# Substitutions in a minibinder against a Nudix hydrolase

The target was a Nudix hydrolase domain-containing protein from the spikemoss Selaginella moellendorffii, possibly one domain of the full protein. Its site combined a charged helical patch with strands and histidine-rich loops.

Target sequence: MGAENRYNAQGQRMVAGCIPYRREKDSDTVEILMVRSQNGHNIVFPKGGWEVDESVQDAAIREAQEEAGVHGHVRDELGVWIFHKRSHQQWETNPDGACEVHMFLLEVTQELDTWPEQHRGRVWIDLNEIEKITLERCHHNWMREALGIFIQKQTSSSLIAEASPNEPRHTLSFNASVRCRL

Starting 70-residue binder: SYEGYTIEEAFDILEANIDTAPPAELQKIFDRLWDMLNELLDSGKLTPSQREILIKLNQLYGEFMGDDNN

Predicted starting complex, target first:
């Protein structure tokens, strides 16, 4: 049951993921959650295989819990991308190793203290810094595209432009994550 | 530095060979440059020109090496 992968009509493995976010209660400060990649070199949004016995939204929620240790609610769909895995994923029905990823916006309501992949850590990044940080720390152009869509939706849905000038542009967890390890 | 090259020189070599070198060799060069540049970033010693290289390195990886996460 949890092991069975889902494939589209082109034989590409189907993947679900999310951009987890939180809004601080007494400000317009929005923070976005990222985790270290499996190889440890970059930061990524949580994502993984969409299994046959779940909806795509439930898969995104499950992957956020498993990889980033958060619970939340899907608030929007950001889009669908095709990405290629390294060559070891090729087979007759999917010769270029392509995956189809469905990305959602996830409002985080709870952070867990322990989770299956907690060795990857997690980091909360201020929305005002996230584009700079992902240019420096994230390998994946399609993730930056998904982030851009989220940022556009936040700007369109809010009359309050950004956090006040008195709010720090980088949090202590942001500096710690950038400086040492994710 | 990589194999006695500066970061700038190693990146130029990577760019020049991105289309012809074996993916495993590209991965080694990318990982080494990434580690060096991120160490400079983490220590606050990354120069503006080195930051440009880091950004280009990330974009180049995504364009030619694919996604190594699942």

The binder's second and third helices lay against target residues L135 to H139, while its acidic tail reached K47 and H84. All structures and effects on binding were computed, not measured. Each variant was compared with the parent, the best design up to that point.

## L to H at position 54

Binder L54, in the third helix, packed against target E136. With histidine, predicted binding was far weaker, and the parent stayed. The model could not place the variant reliably, perhaps because a polar ring fitted poorly where leucine had packed.

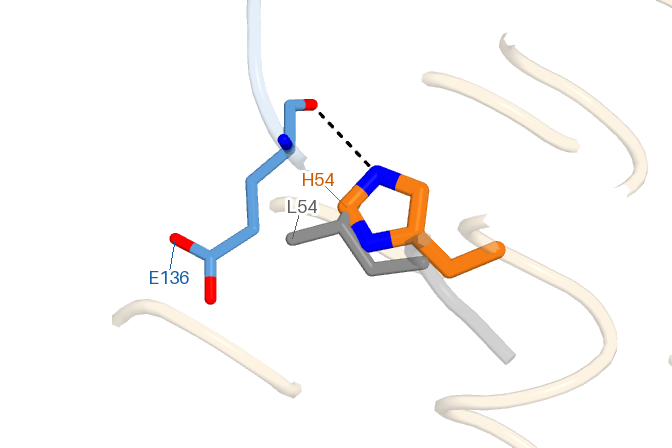
L to H at position 54 near target E136, with the old side chain gray, the new one orange and target residues blue. Here and below, any dashes link polar atoms that lie close in one sampled model; a bond that most other predictions lack is treated as absent in the text.

## G to H at position 62 and D to K at position 67

Binder G62 grazed target H139 and N141, while D67 formed a salt bridge with K47, packed against F83 and H140, and bonded backbone to backbone with H84. The modelled interface deteriorated, and the pair was dropped. The binder shifted, H62 met target N141, and K67 found no lasting partner. Repulsion from K47 was plausible, but neither substitution was tested alone.

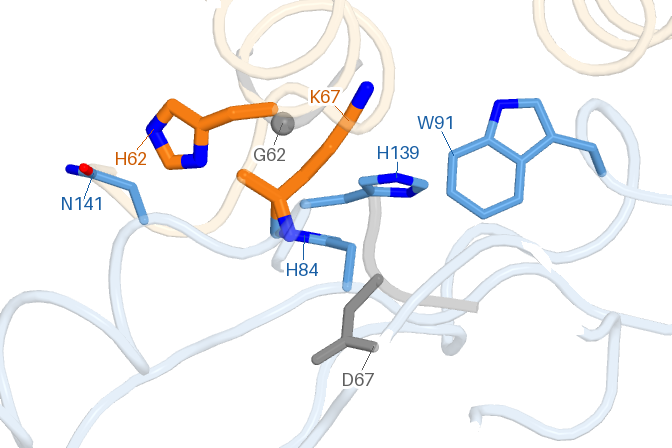
G to H at 62 and D to K at 67 near target H84, H139 and N141, with the old binder overlaid on the new pose.

## L to Q at position 41

Binder L41, in the second helix, rested on target E136 and R137. Glutamine was expected to reduce affinity and was not kept. It hydrogen-bonded to both, but binder N38 lost its bond to R137. Nonpolar packing along these long charged side chains was probably worth more than the new bonds.

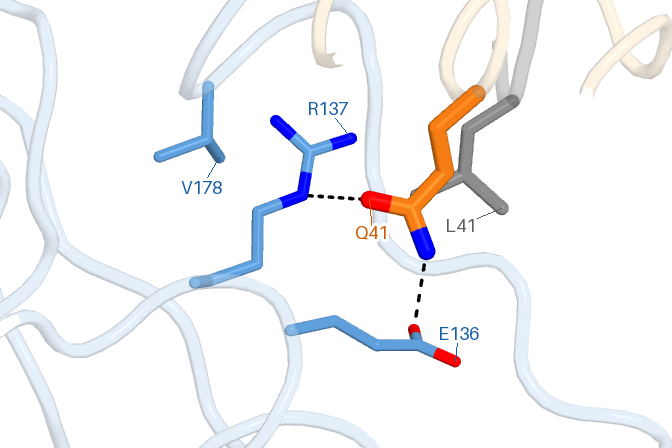
L to Q at position 41 beside target E136 and R137.

## D to P at position 31 and D to E at position 68

Binder D31 brushed target H41, and D68 hydrogen-bonded to N39. Predicted binding was essentially unchanged, so the parent remained. The pose shifted and neither new residue held a contact, suggesting that the old ones had contributed little.

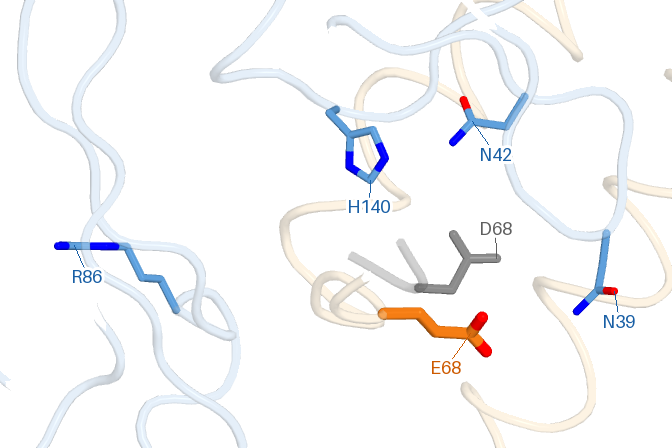
D to E at position 68 near target N39 and N42.

## N to D at position 69

Binder N69, in the tail, lightly touched target S37, Q38, N39, K47 and K85. The modelled interface improved with aspartate, and this variant became the parent. D69 only skimmed Q38 and K47, so direct contacts did not explain the gain. A negative charge may have suited the nearby lysines.

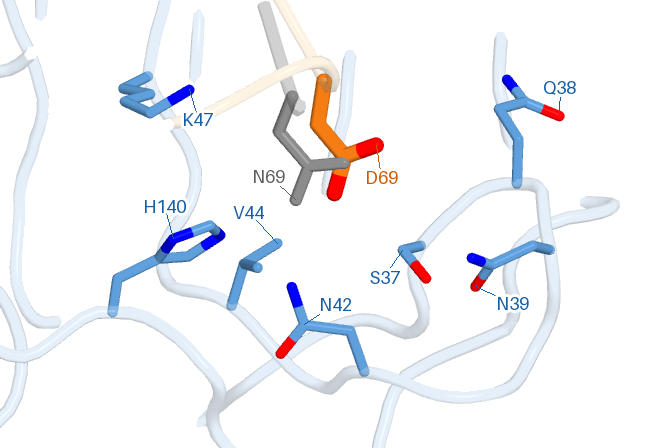
N to D at position 69 near target Q38, N39 and K47.

## F to H at position 64

Binder F64, late in the third helix, made glancing contact with target R86. Histidine was expected to enhance affinity and was carried forward. It had no stable partner, but the binder moved, packing N38 against target H41 and bonding D68 to the backbone of target S87. The benefit may have been indirect.

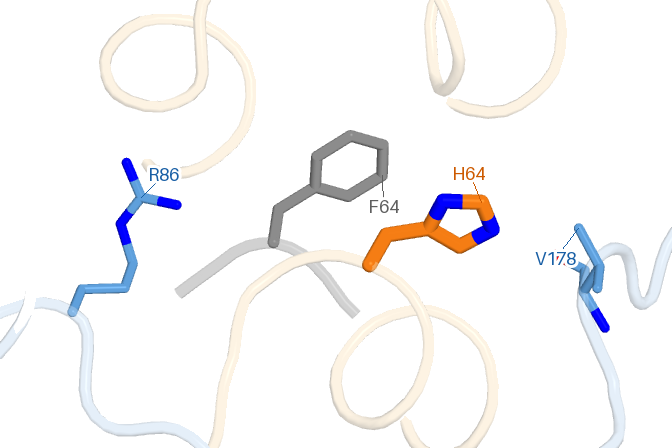
F to H at position 64 near target R86.

## P to S at position 23

Binder P23, in the second helix, packed against target R86. The serine variant was much less likely to bind, by the model, and was discarded. S23 lost that contact, and repositioning undid the gains at binder N38 and D68. A small polar side chain may have offered too little packing surface.

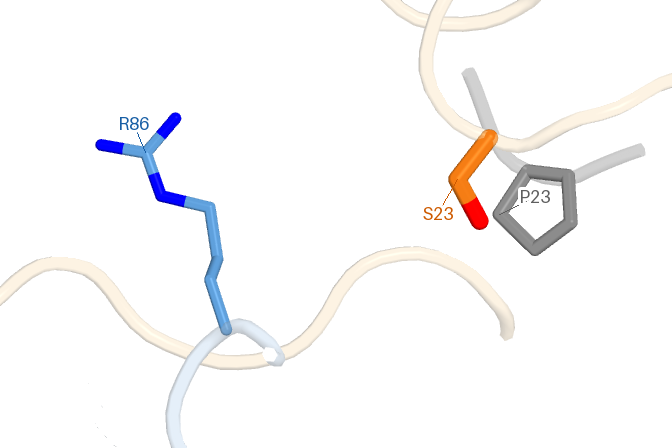
P to S at position 23 beside target R86.

## E to Q at position 63

Binder E63, in the third helix, lay just within reach of target N141. Predicted binding held steady, and the parent was retained. Glutamine made the same faint contact, so the charge apparently mattered little.

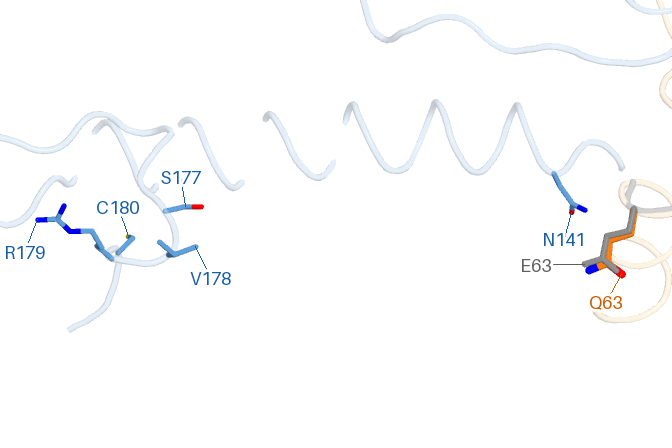
E to Q at position 63 near target N141.

## D to S at positions 35 and 42

In the binder's second helix, D35 grazed target H41 and D42 formed a salt bridge with R137. The modelled interface deteriorated sharply, and neither serine was kept. The binder shifted, with S35 still near H41 and S42 unpartnered. The lost salt bridge was the likelier cause, though it was not isolated.

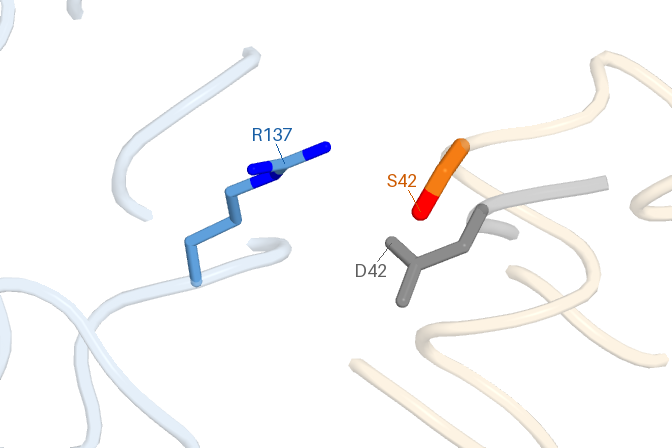
D to S at position 42 opposite target R137.

## A to L at position 10 and W to Y at position 34

Binder A10, in the first helix, had no regular target contact, while W34 packed against target H139. Predicted binding was stronger, and this variant became the parent. Y34 packed against target H41 and N42, and in the shifted pose binder D31, N38 and N58 gained hydrogen bonds to that loop. The smaller ring may have seated better, but L10, though off the interface, could also have contributed.

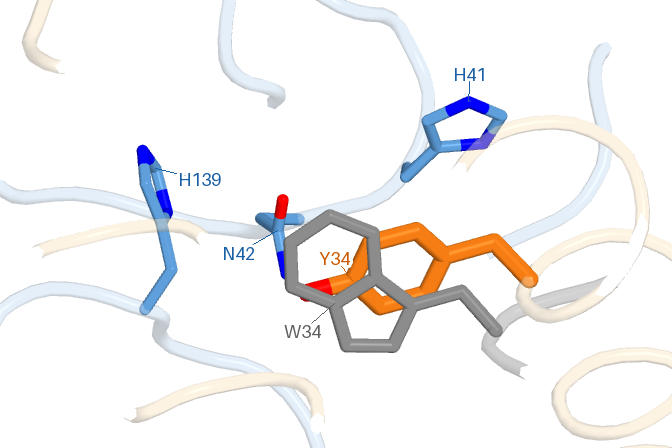
W to Y at position 34 among target H41, N42 and H139.

## G to D at position 66 and D to G at position 68

Binder G66 skimmed target H84 to S87 and H140, and D68 brushed Q38, N39 and K85. Expected affinity was about the same, and the parent stood. D66 hydrogen-bonded to target R86 and S87, while G68 remained peripheral. Binder D67 traded target K47, F83 and H84 for H139, so gains and losses may have cancelled.

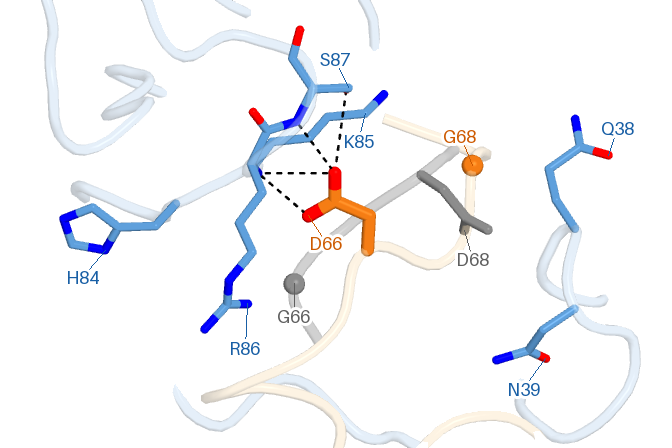
G to D at 66 and D to G at 68 near target Q38, K85, R86 and S87.

## R to L at position 51

Binder R51, in the third helix, formed a salt bridge with target E136. Leucine left predicted binding much as it was and was not adopted. It scarcely reached E136, suggesting that the bridge was dispensable.

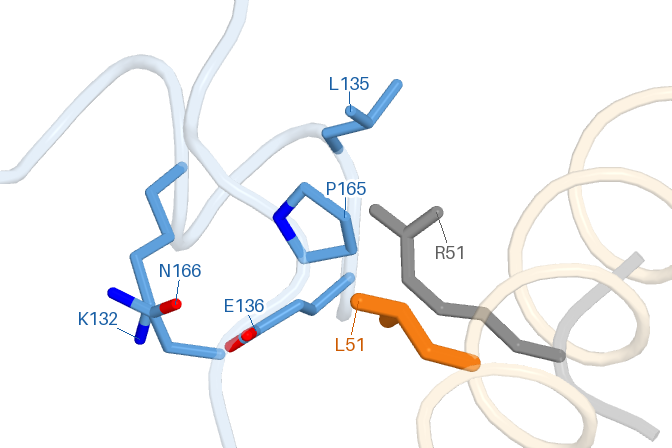
R to L at position 51 near target K132 and E136.

## L to T at position 26

Binder L26, in the second helix, lightly touched target H88. The modelled interface neither improved nor deteriorated appreciably, and the parent stayed. Threonine lost the contact, which had presumably been marginal.

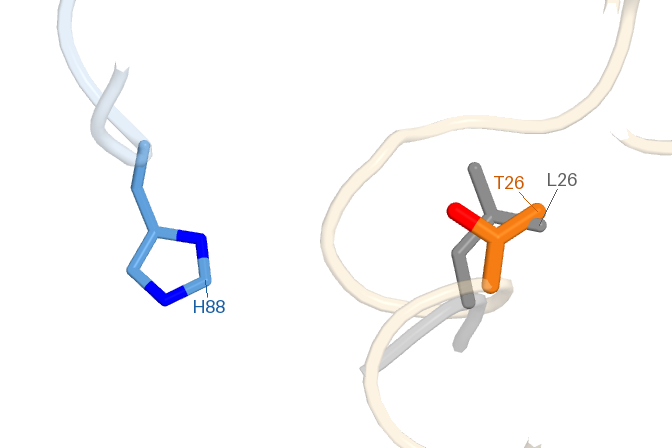
L to T at position 26 near target H88.

## Y to V at position 34 and D to Y at position 42

Binder Y34 packed against target H41 and N42, and D42 paired with R137. This variant was far less likely to bind, by the model, and was set aside. No dependable pose emerged. Losing the ring, the charge or both could have been responsible.

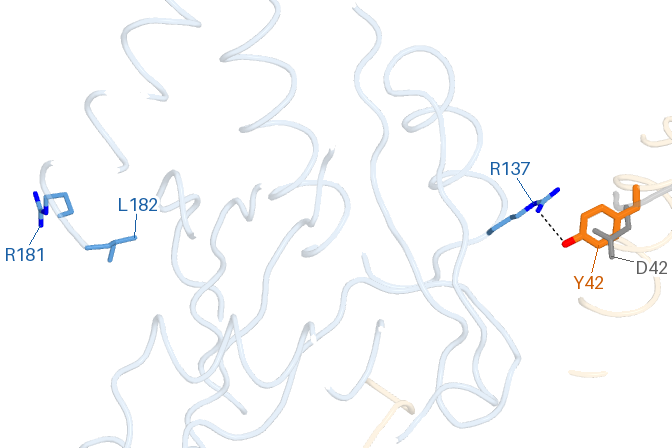
D to Y at position 42 near target R137.

## R to E at position 51

Binder R51 still formed its salt bridge with target E136. Glutamate was expected to reduce affinity greatly and was rejected. It paired with target K132 but lay close to E136, and the binder shifted, losing contacts with target H41. Since leucine had been tolerated, repulsion between the carboxylates was the likely problem.

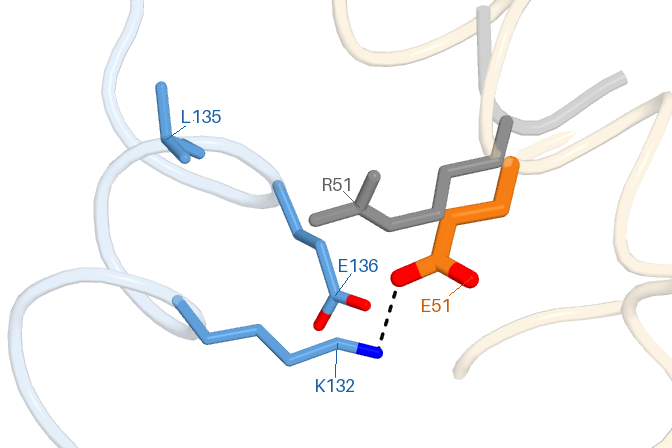
R to E at position 51 beside target K132 and E136.

## N to R at position 58

Binder N58, in the third helix, hydrogen-bonded to target N42 and the backbone of L135 and E136, and packed against C138 and H139. With arginine, predicted binding was much weaker, and the parent remained. R58 bonded to the backbone of target H41 and E136, but the pose changed and binder Y61 left target N39. Arginine was probably too long for a space that suited a compact amide.

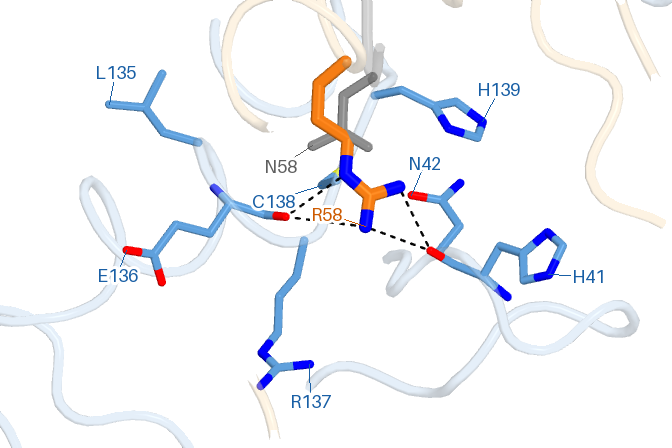
N to R at position 58 among target H41, N42 and L135 to H139.

## P to I at position 23

In this parent, binder P23 only grazed target H88. Isoleucine made no clear difference to predicted binding and was not kept. It brushed target R86. The contrast with serine suggested a preference for nonpolar side chains, although the parents differed.

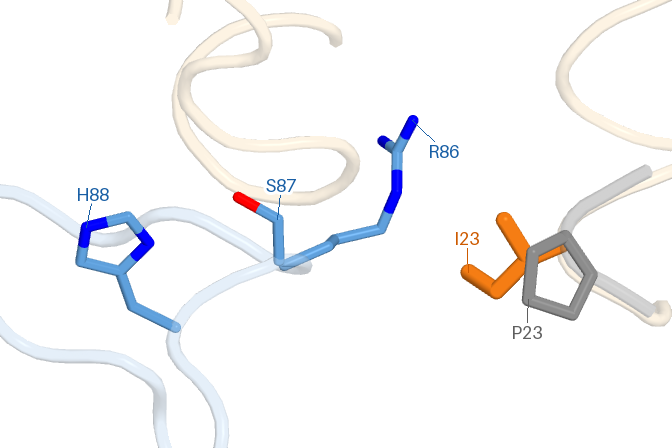
P to I at position 23 near target R86 and H88.

## The resulting design and what the predictions favor

The best design carried A to L at position 10, W to Y at 34, F to H at 64 and N to D at 69. Its interface was modelled with confidence, and its predicted binding was far stronger than at the start.

Final sequence: SYEGYTIEELFDILEANIDTAPPAELQKIFDRLYDMLNELLDSGKLTPSQREILIKLNQLYGEHMGDDDN

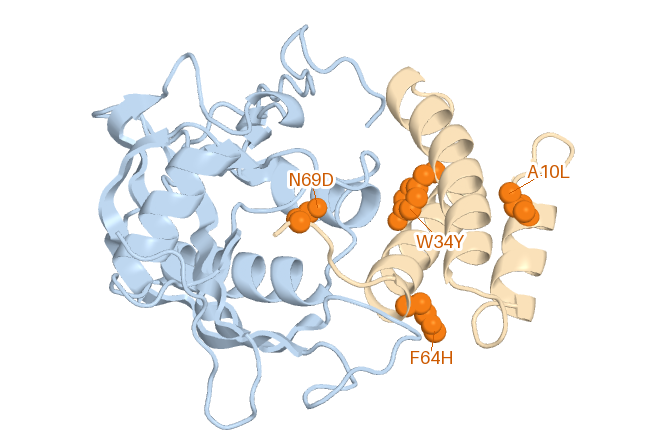
The whole final complex, with the target pale blue, the binder pale orange and side chains differing from the start as orange spheres.

At the core, the predictions favored leucines at binder positions 41 and 54 against target E136 and R137, and a compact asparagine at 58 bonding to the target backbone. Tyrosine at 34, against target H41 and N42, and aspartate at 42, opposite R137, also appeared useful, though neither was tested alone.

Toward the tail, they favored histidine at 64, which in the final model met target H88, and acidic residues facing the basic surface. Binder D67 paired with target K47 and K85, and D69 with R120.

The predictions argued against polar replacements for the core leucines, a long side chain at 58, serine at 23 and a negative charge at 51. New hydrogen bonds or salt bridges did not compensate where packing was disturbed or like charges met.